User: The target is a bacterial thioredoxin domain-containing protein.

Target sequence: MVKTNSMYLELGTQLPFFEMINVNSSNQEKYNFSRLDNRHLLLMFICAHCPFVKYIENHISVLSADIEDQVQTIAISSNDIVTHPSDSPENLRNQAKLQGWTFPYLYDERQVFAKKLKAACTPDFYLFSNAGNKKFPLFYHGQLDSSRPSNDIPITGEDLRAAVQELNKNSNYPNPQQPSLGCNIKWTPGGEPDWFK

Starting minibinder sequence: MREELKKEYEALNRAFTTERQKRIGKIFMKKLEETGSENLSKEDIERIRSNAEELRPRATTPEQKEIVQRILDILDQ

Folding the sequences together gives this model.
Amino acid sequence: MVKTNSMYLELGTQLPFFEMINVNSSNQEKYNFSRLDNRHLLLMFICAHCPFVKYIENHISVLSADIEDQVQTIAISSNDIVTHPSDSPENLRNQAKLQGWTFPYLYDERQVFAKKLKAACTPDFYLFSNAGNKKFPLFYHGQLDSSRPSNDIPITGEDLRAAVQELNKNSNYPNPQQPSLGCNIKWTPGGEPDWFK
Amino acid sequence: MREELKKEYEALNRAFTTERQKRIGKIFMKKLEETGSENLSKEDIERIRSNAEELRPRATTPEQKEIVQRILDILDQ
């Protein structure tokens, strides 16, 4: 396991256009930018077998339900499945079923979307505001909370939930934002982004 | 154990009053339904216990709290 901090992405960065297979759909349909509704967006980089993701899986379920009135949730897995077959679309779907997740779970096969957002690790959380007219500027990028398997801090979602509260009040997000810590994204060999360390 | 848990989750969902509570109740009923066969493994039981602990702060009435406690008690048998 390679512990990796999330990289800085400038707040206000526009959500890139996307189209990816939704593994959490009955017919594996594609899900794209135009499917977003009028709510704000929580975007999570996760995977099926990362220990840091599994540590928080139960909380992701309650988090998505708690914020659903104001914030739509999308999960994304970008790990290379040739080198890491445990993160296959089938395993992602099984994870979503077991966890009761009803939100889209997108498979970023080409890793293009992860590169556009400078995603470095899982789990990692991006909160985009809906500014209207298809504009979704980045409001928060960072950890769920400070809880780790190795510390006595309970999983509460404190950092992310505080950012959601500030967003719902149409106020500025909390500052500073703490980076996520997780497993590095598994890039296709030879296709690593320039900023990958 | 599974049928006992199902009855209590159904009772909890009936006792939930807010839309947020009802959404959470539906999610956790689905998680129970997707958990294994009739013979719950140790890992299944621990997962269900962790789910019930996530429900605890969402129970706001005495009836809801009693049901969550009954779920936890069943899991400790």

Every structure and binding outcome discussed here is a computational prediction, not a measurement.

What happens with the binder substitutions I to S at position 27 and E to Q at position 54?

Advisor: This mutant is predicted to bind worse, so the starting design remains the template. In it, I27 on helix 2 rests against target G100, while E54 on helix 3 hydrogen-bonds to target H59 and touches V62. Serine may be too small and polar to replace isoleucine, but the mutant has no reliable placement, and neither substitution is isolated.

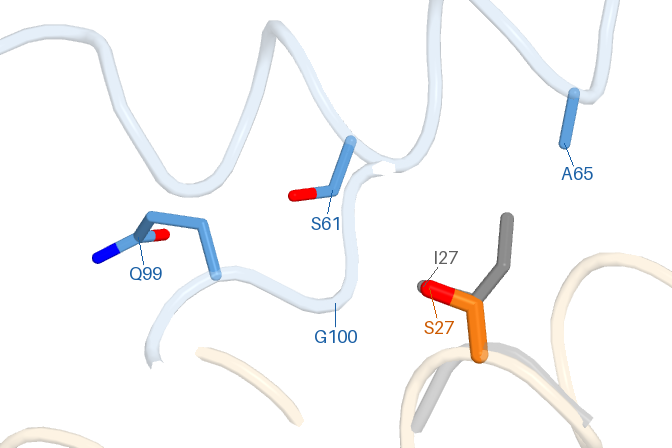
I to S at position 27, overlaid on the template's pose near target S61 and G100, with the old side chain gray, the new orange and target residues blue. Dashes in these pictures mark polar contacts in a single prediction; the text goes by what most predictions agree on, which may be fewer bonds.

User: What about S to N at position 50, again with E to Q at position 54?

Advisor: The modelled interaction gets weaker, and the template stays. Binder S50, on helix 3, hydrogen-bonds to target N58. The mutant's binding position is uncertain, so its contacts offer no explanation. Both mutants so far share Q54, which casts suspicion on it without proving anything.

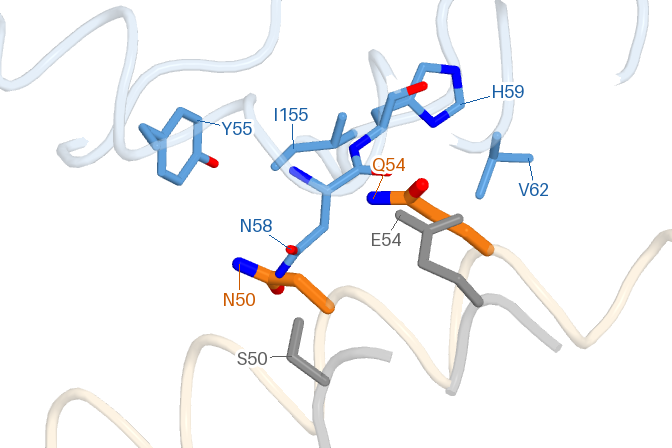
S to N at position 50 and E to Q at position 54, near target N58, H59 and V62.

User: And K to N at position 31?

Advisor: This is computed to be favorable and becomes the template. The lysine on helix 2 hydrogen-bonds to target N58, S61 and Q99, whereas the shorter asparagine bonds to the backbone of target L98. Why that exchange helps is unclear from the contacts.

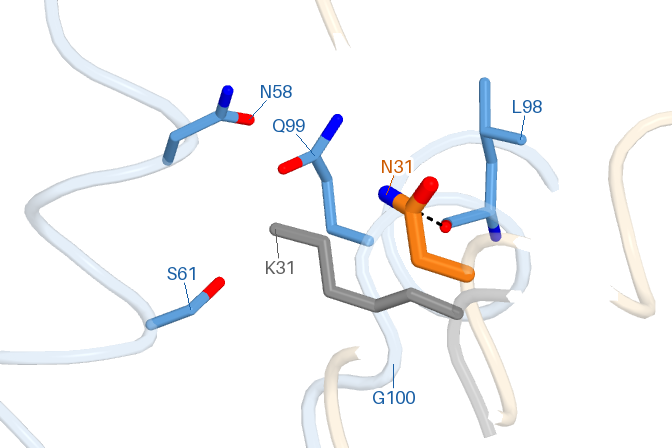
K to N at position 31, with target N58, S61, L98 and Q99.

User: Suppose we combine R to Y at position 20, N to L at position 51 and E to Y at position 54?

Advisor: The mutant is predicted to bind far worse and is dropped. In the template, R20 on helix 2 forms a salt bridge with target D66, while binder N51 and E54 hydrogen-bond to target N58 and H59, respectively. Lost polar partners or added bulk could be responsible, but there is no dependable complex to inspect.

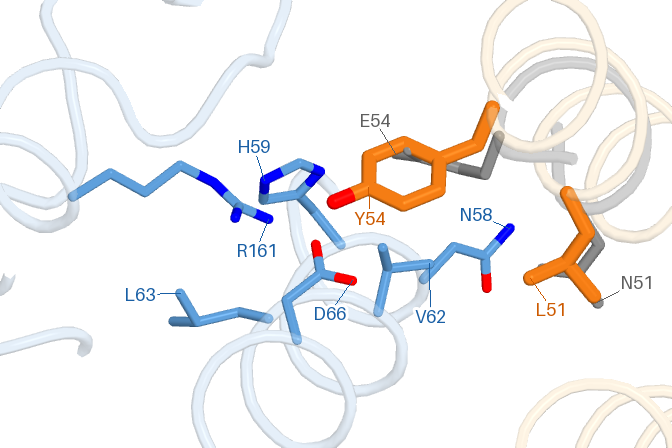
N to L at position 51 and E to Y at position 54, overlaid on the template's pose near target N58, H59 and V62.

User: How does R to Q at position 47 fare?

Advisor: It is computed to be strongly unfavorable, so arginine stays. Binder R47, on helix 3, lies against target L98 and bonds through its backbone to target N58. Glutamine offers the same backbone, yet the mutant cannot be placed with confidence, suggesting that arginine's reach or charge matters.

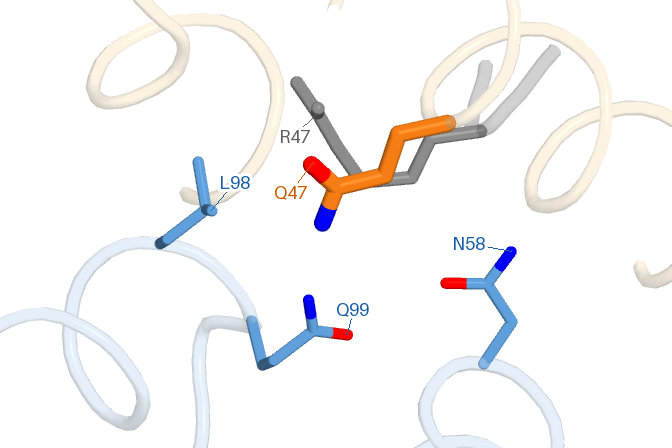
R to Q at position 47, beside target N58, L98 and Q99.

User: And I to T at position 27?

Advisor: The modelled interaction gets much weaker, and the template is unchanged. Binder I27 sits against target S61 and G100, while threonine yields no convincing arrangement. Glycine leaves its backbone accessible, and a larger nonpolar side chain probably covers it better, which also fits the earlier serine mutant.

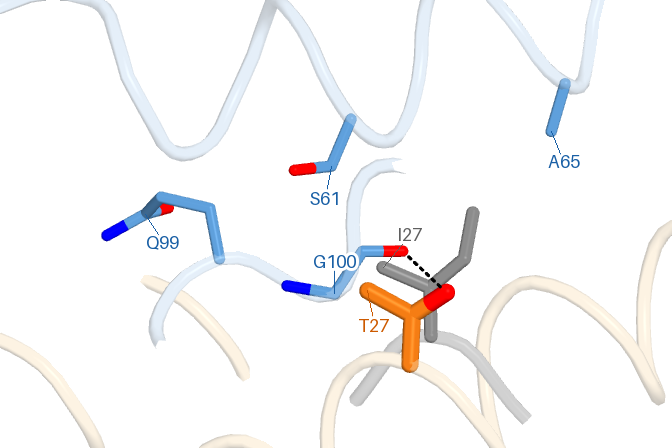
I to T at position 27, facing target S61, A65 and G100.

User: What about N back to K at position 31, with E to A at position 34?

Advisor: This mutant is predicted to bind better and becomes the template. Binder K31 regains hydrogen bonds to target N58 and Q99. Further along helix 2, E34 touches only target K97, while A34 also meets L98. Elsewhere, binder E54 gains contact with target N58, and binder K30 eases away from target G100.

Only A34 separates this mutant from the start, so it accounts for the predicted gain over that design, perhaps because a small nonpolar group suits the neighboring leucine.

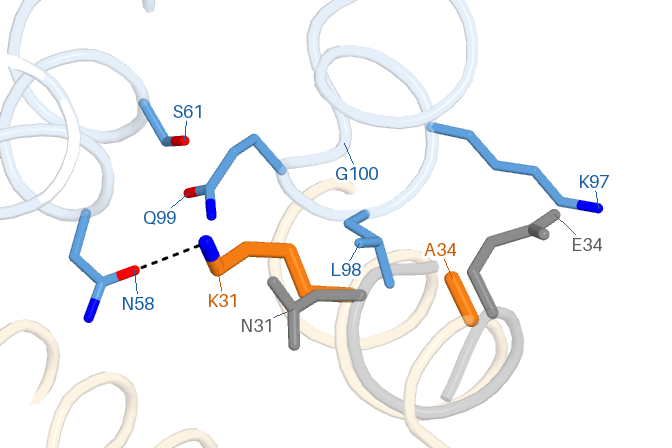
N to K at position 31 and E to A at position 34, with target N58, K97, L98 and Q99.

User: What comes of E to K at position 19, K to R at position 30 and T to I at position 35?

Advisor: The modelled interaction gets stronger, and all three are kept. On helix 2, E19 has no steady partner, but K19 forms a salt bridge with target D69. Binder K30 only grazes target G100 and T102, whereas R30 hydrogen-bonds to the G100 backbone. Loop position 35 just brushes target L98 either way. The new polar contacts are plausible contributors, though their shares cannot be separated.

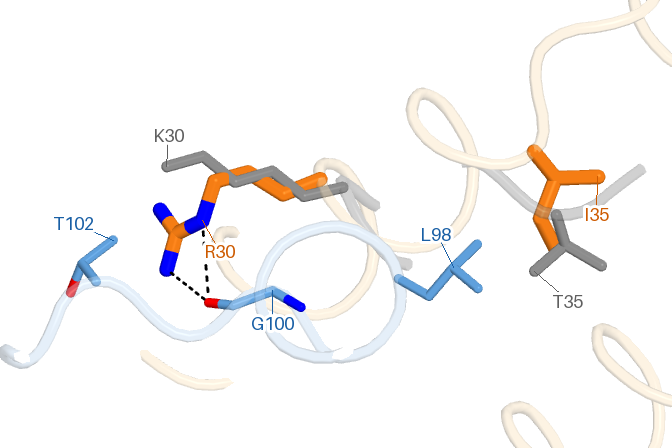
K to R at position 30 and T to I at position 35, near target L98, G100 and T102.

User: And R to Q at position 30 with R to K at position 58?

Advisor: The pair is computed to be unfavorable, so both arginines remain. Binder Q30 loses the hydrogen bond to target G100. On helix 3, K58 keeps arginine's salt bridge to target D66 and its proximity to positively charged target R161, but loses contact with target V62. Either loss could matter.

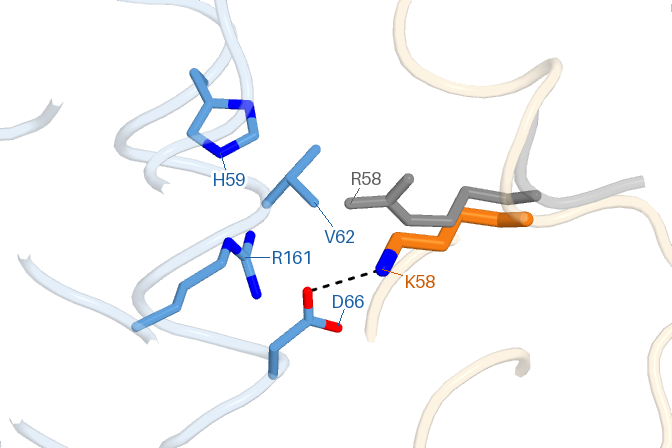
R to K at position 58, near target V62, D66 and R161.

User: What does R to H at position 20 do?

Advisor: Predicted binding is about the same, and the template keeps R20. Both residues lie against target D66 and hydrogen-bond to its backbone, so histidine appears to fill the same role.

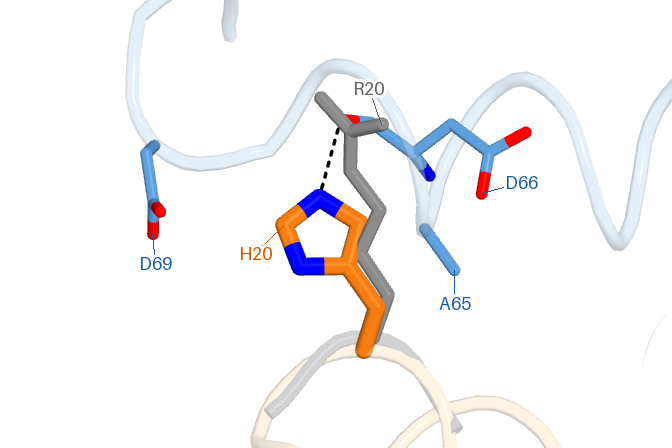
R to H at position 20, beside target A65, D66 and D69.

User: How about E to A at position 54?

Advisor: The mutant is predicted to bind better and is the new template. Alanine gives up glutamate's hydrogen bond to target H59 and its contact with V62, but still touches target N58. Binder S50 also gains a backbone hydrogen bond to that asparagine. A small side chain may let helix 3 settle better, consistent with the poor predictions for mutants carrying glutamine or tyrosine here.

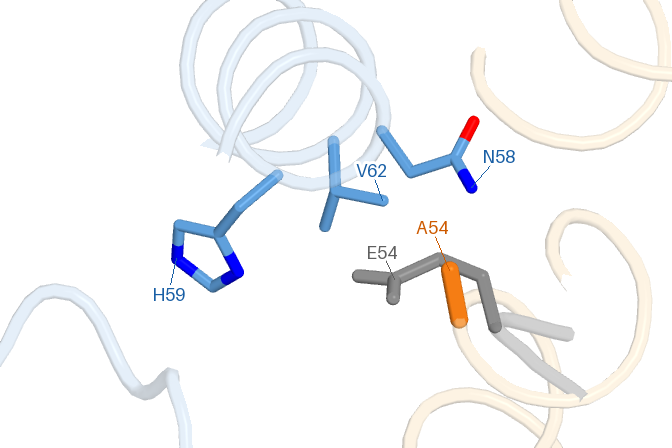
E to A at position 54, with target N58, H59 and V62.

User: What if R to H at position 20 accompanies R to E at position 58?

Advisor: The modelled interaction is essentially unchanged, and neither is kept. Binder H20 touches target D66 without R20's bond to its backbone. Binder E58 loses the V62 contact and D66 salt bridge on the target, and trades a like charge near R161 for one near D66. These effects may offset each other.

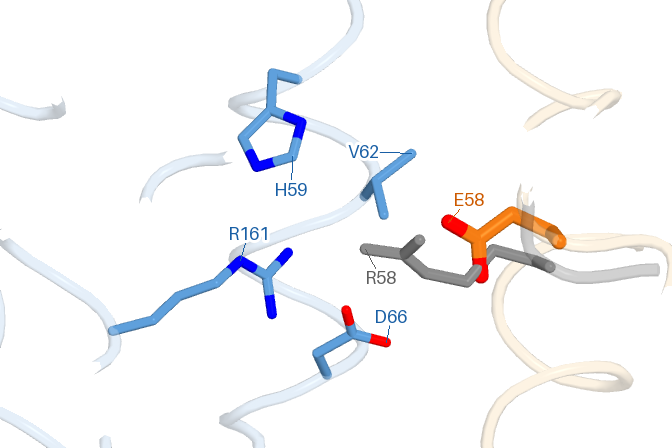
R to E at position 58, near target V62, D66 and R161.

User: And R to I at position 58?

Advisor: This is computed to be favorable and enters the template. Isoleucine only skims target V62, so packing is an unlikely explanation. Binder R20 takes over the salt bridge to target D66, losing its bond to that backbone and approaching target R161. With opposite target charges nearby, position 58 may suit a neutral residue, since arginine, lysine and glutamate each face some repulsion.

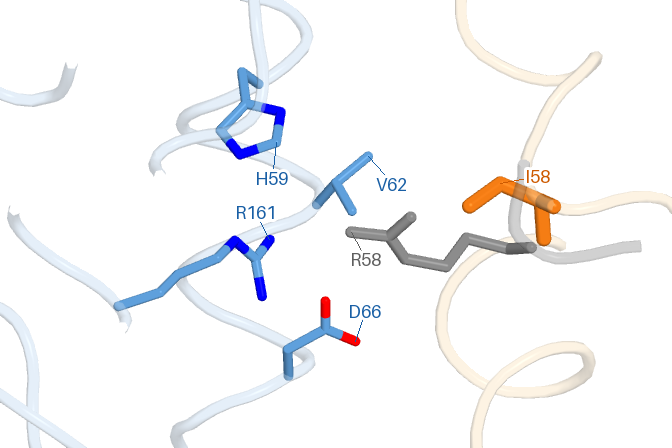
R to I at position 58, near target V62, D66 and R161.

User: What about I to Y at position 27, R to L at position 30 and K to Y at position 31?

Advisor: This mutant is predicted to bind far worse and is set aside. Leucine cannot reproduce R30's hydrogen bond to target G100, and the tyrosines may crowd the sites where I27 meets target G100 and K31 reaches target N58 and Q99. Without a trustworthy complex, the cause remains uncertain.

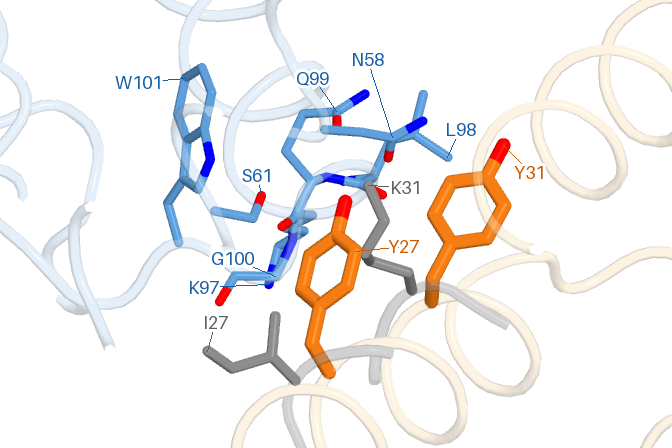
I to Y at position 27 and K to Y at position 31, overlaid on the template's pose near target N58, Q99 and G100.

User: And S to A at position 50?

Advisor: It is computed to be roughly neutral, so serine stays. Alanine loses the side-chain hydrogen bond to target N58 but keeps the backbone one, suggesting that the hydroxyl is dispensable.

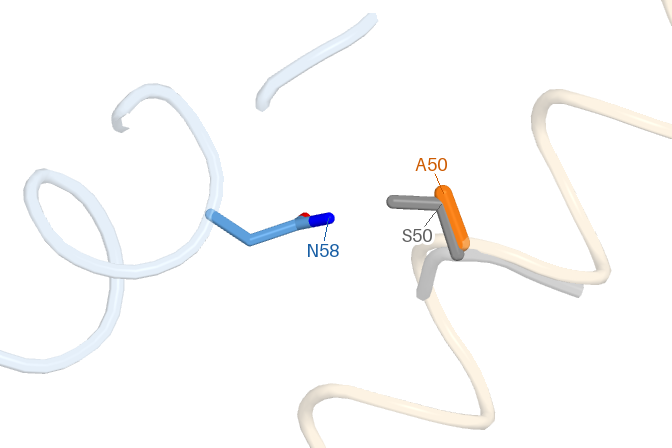
S to A at position 50, beside target N58.

User: Which design comes out best overall?

Advisor: The current template, which is predicted to bind far better than the start, with a confidently modelled interface. It differs by K19, R30, A34, I35, A54 and I58.

Its sequence is: MREELKKEYEALNRAFTTKRQKRIGKIFMRKLEAIGSENLSKEDIERIRSNAEALRPIATTPEQKEIVQRILDILDQ

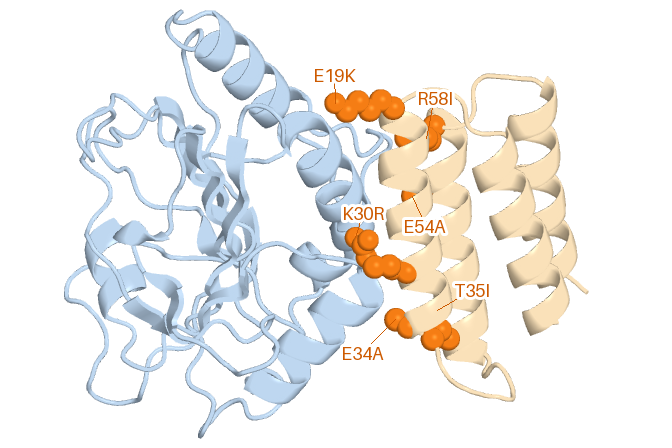
The final complex, with the target pale blue, the binder pale orange and side chains that differ from the start as orange spheres.

User: What does this target want from a binder?

Advisor: The predictions favor nonpolar I27 against target G100 and long, positive R47 against target L98, where single substitutions are very costly. The best design also presents basic K19, R20 and R23 to the target's acidic D66, E68 and D69, and F28 to target V62. Binder R30, K31 and N51 supply hydrogen bonds around target G100, Q99 and N58, though their individual worth is less certain.

Alanine is favored at binder positions 34 and 54, and neutral isoleucine at 58, while histidine at 20 and alanine at 50 are tolerated. The predictions argue against small polar residues at 27 and glutamine at 47. More tentatively, since the evidence comes from combined substitutions, they also disfavor bulky aromatics at 27, 31 and 54.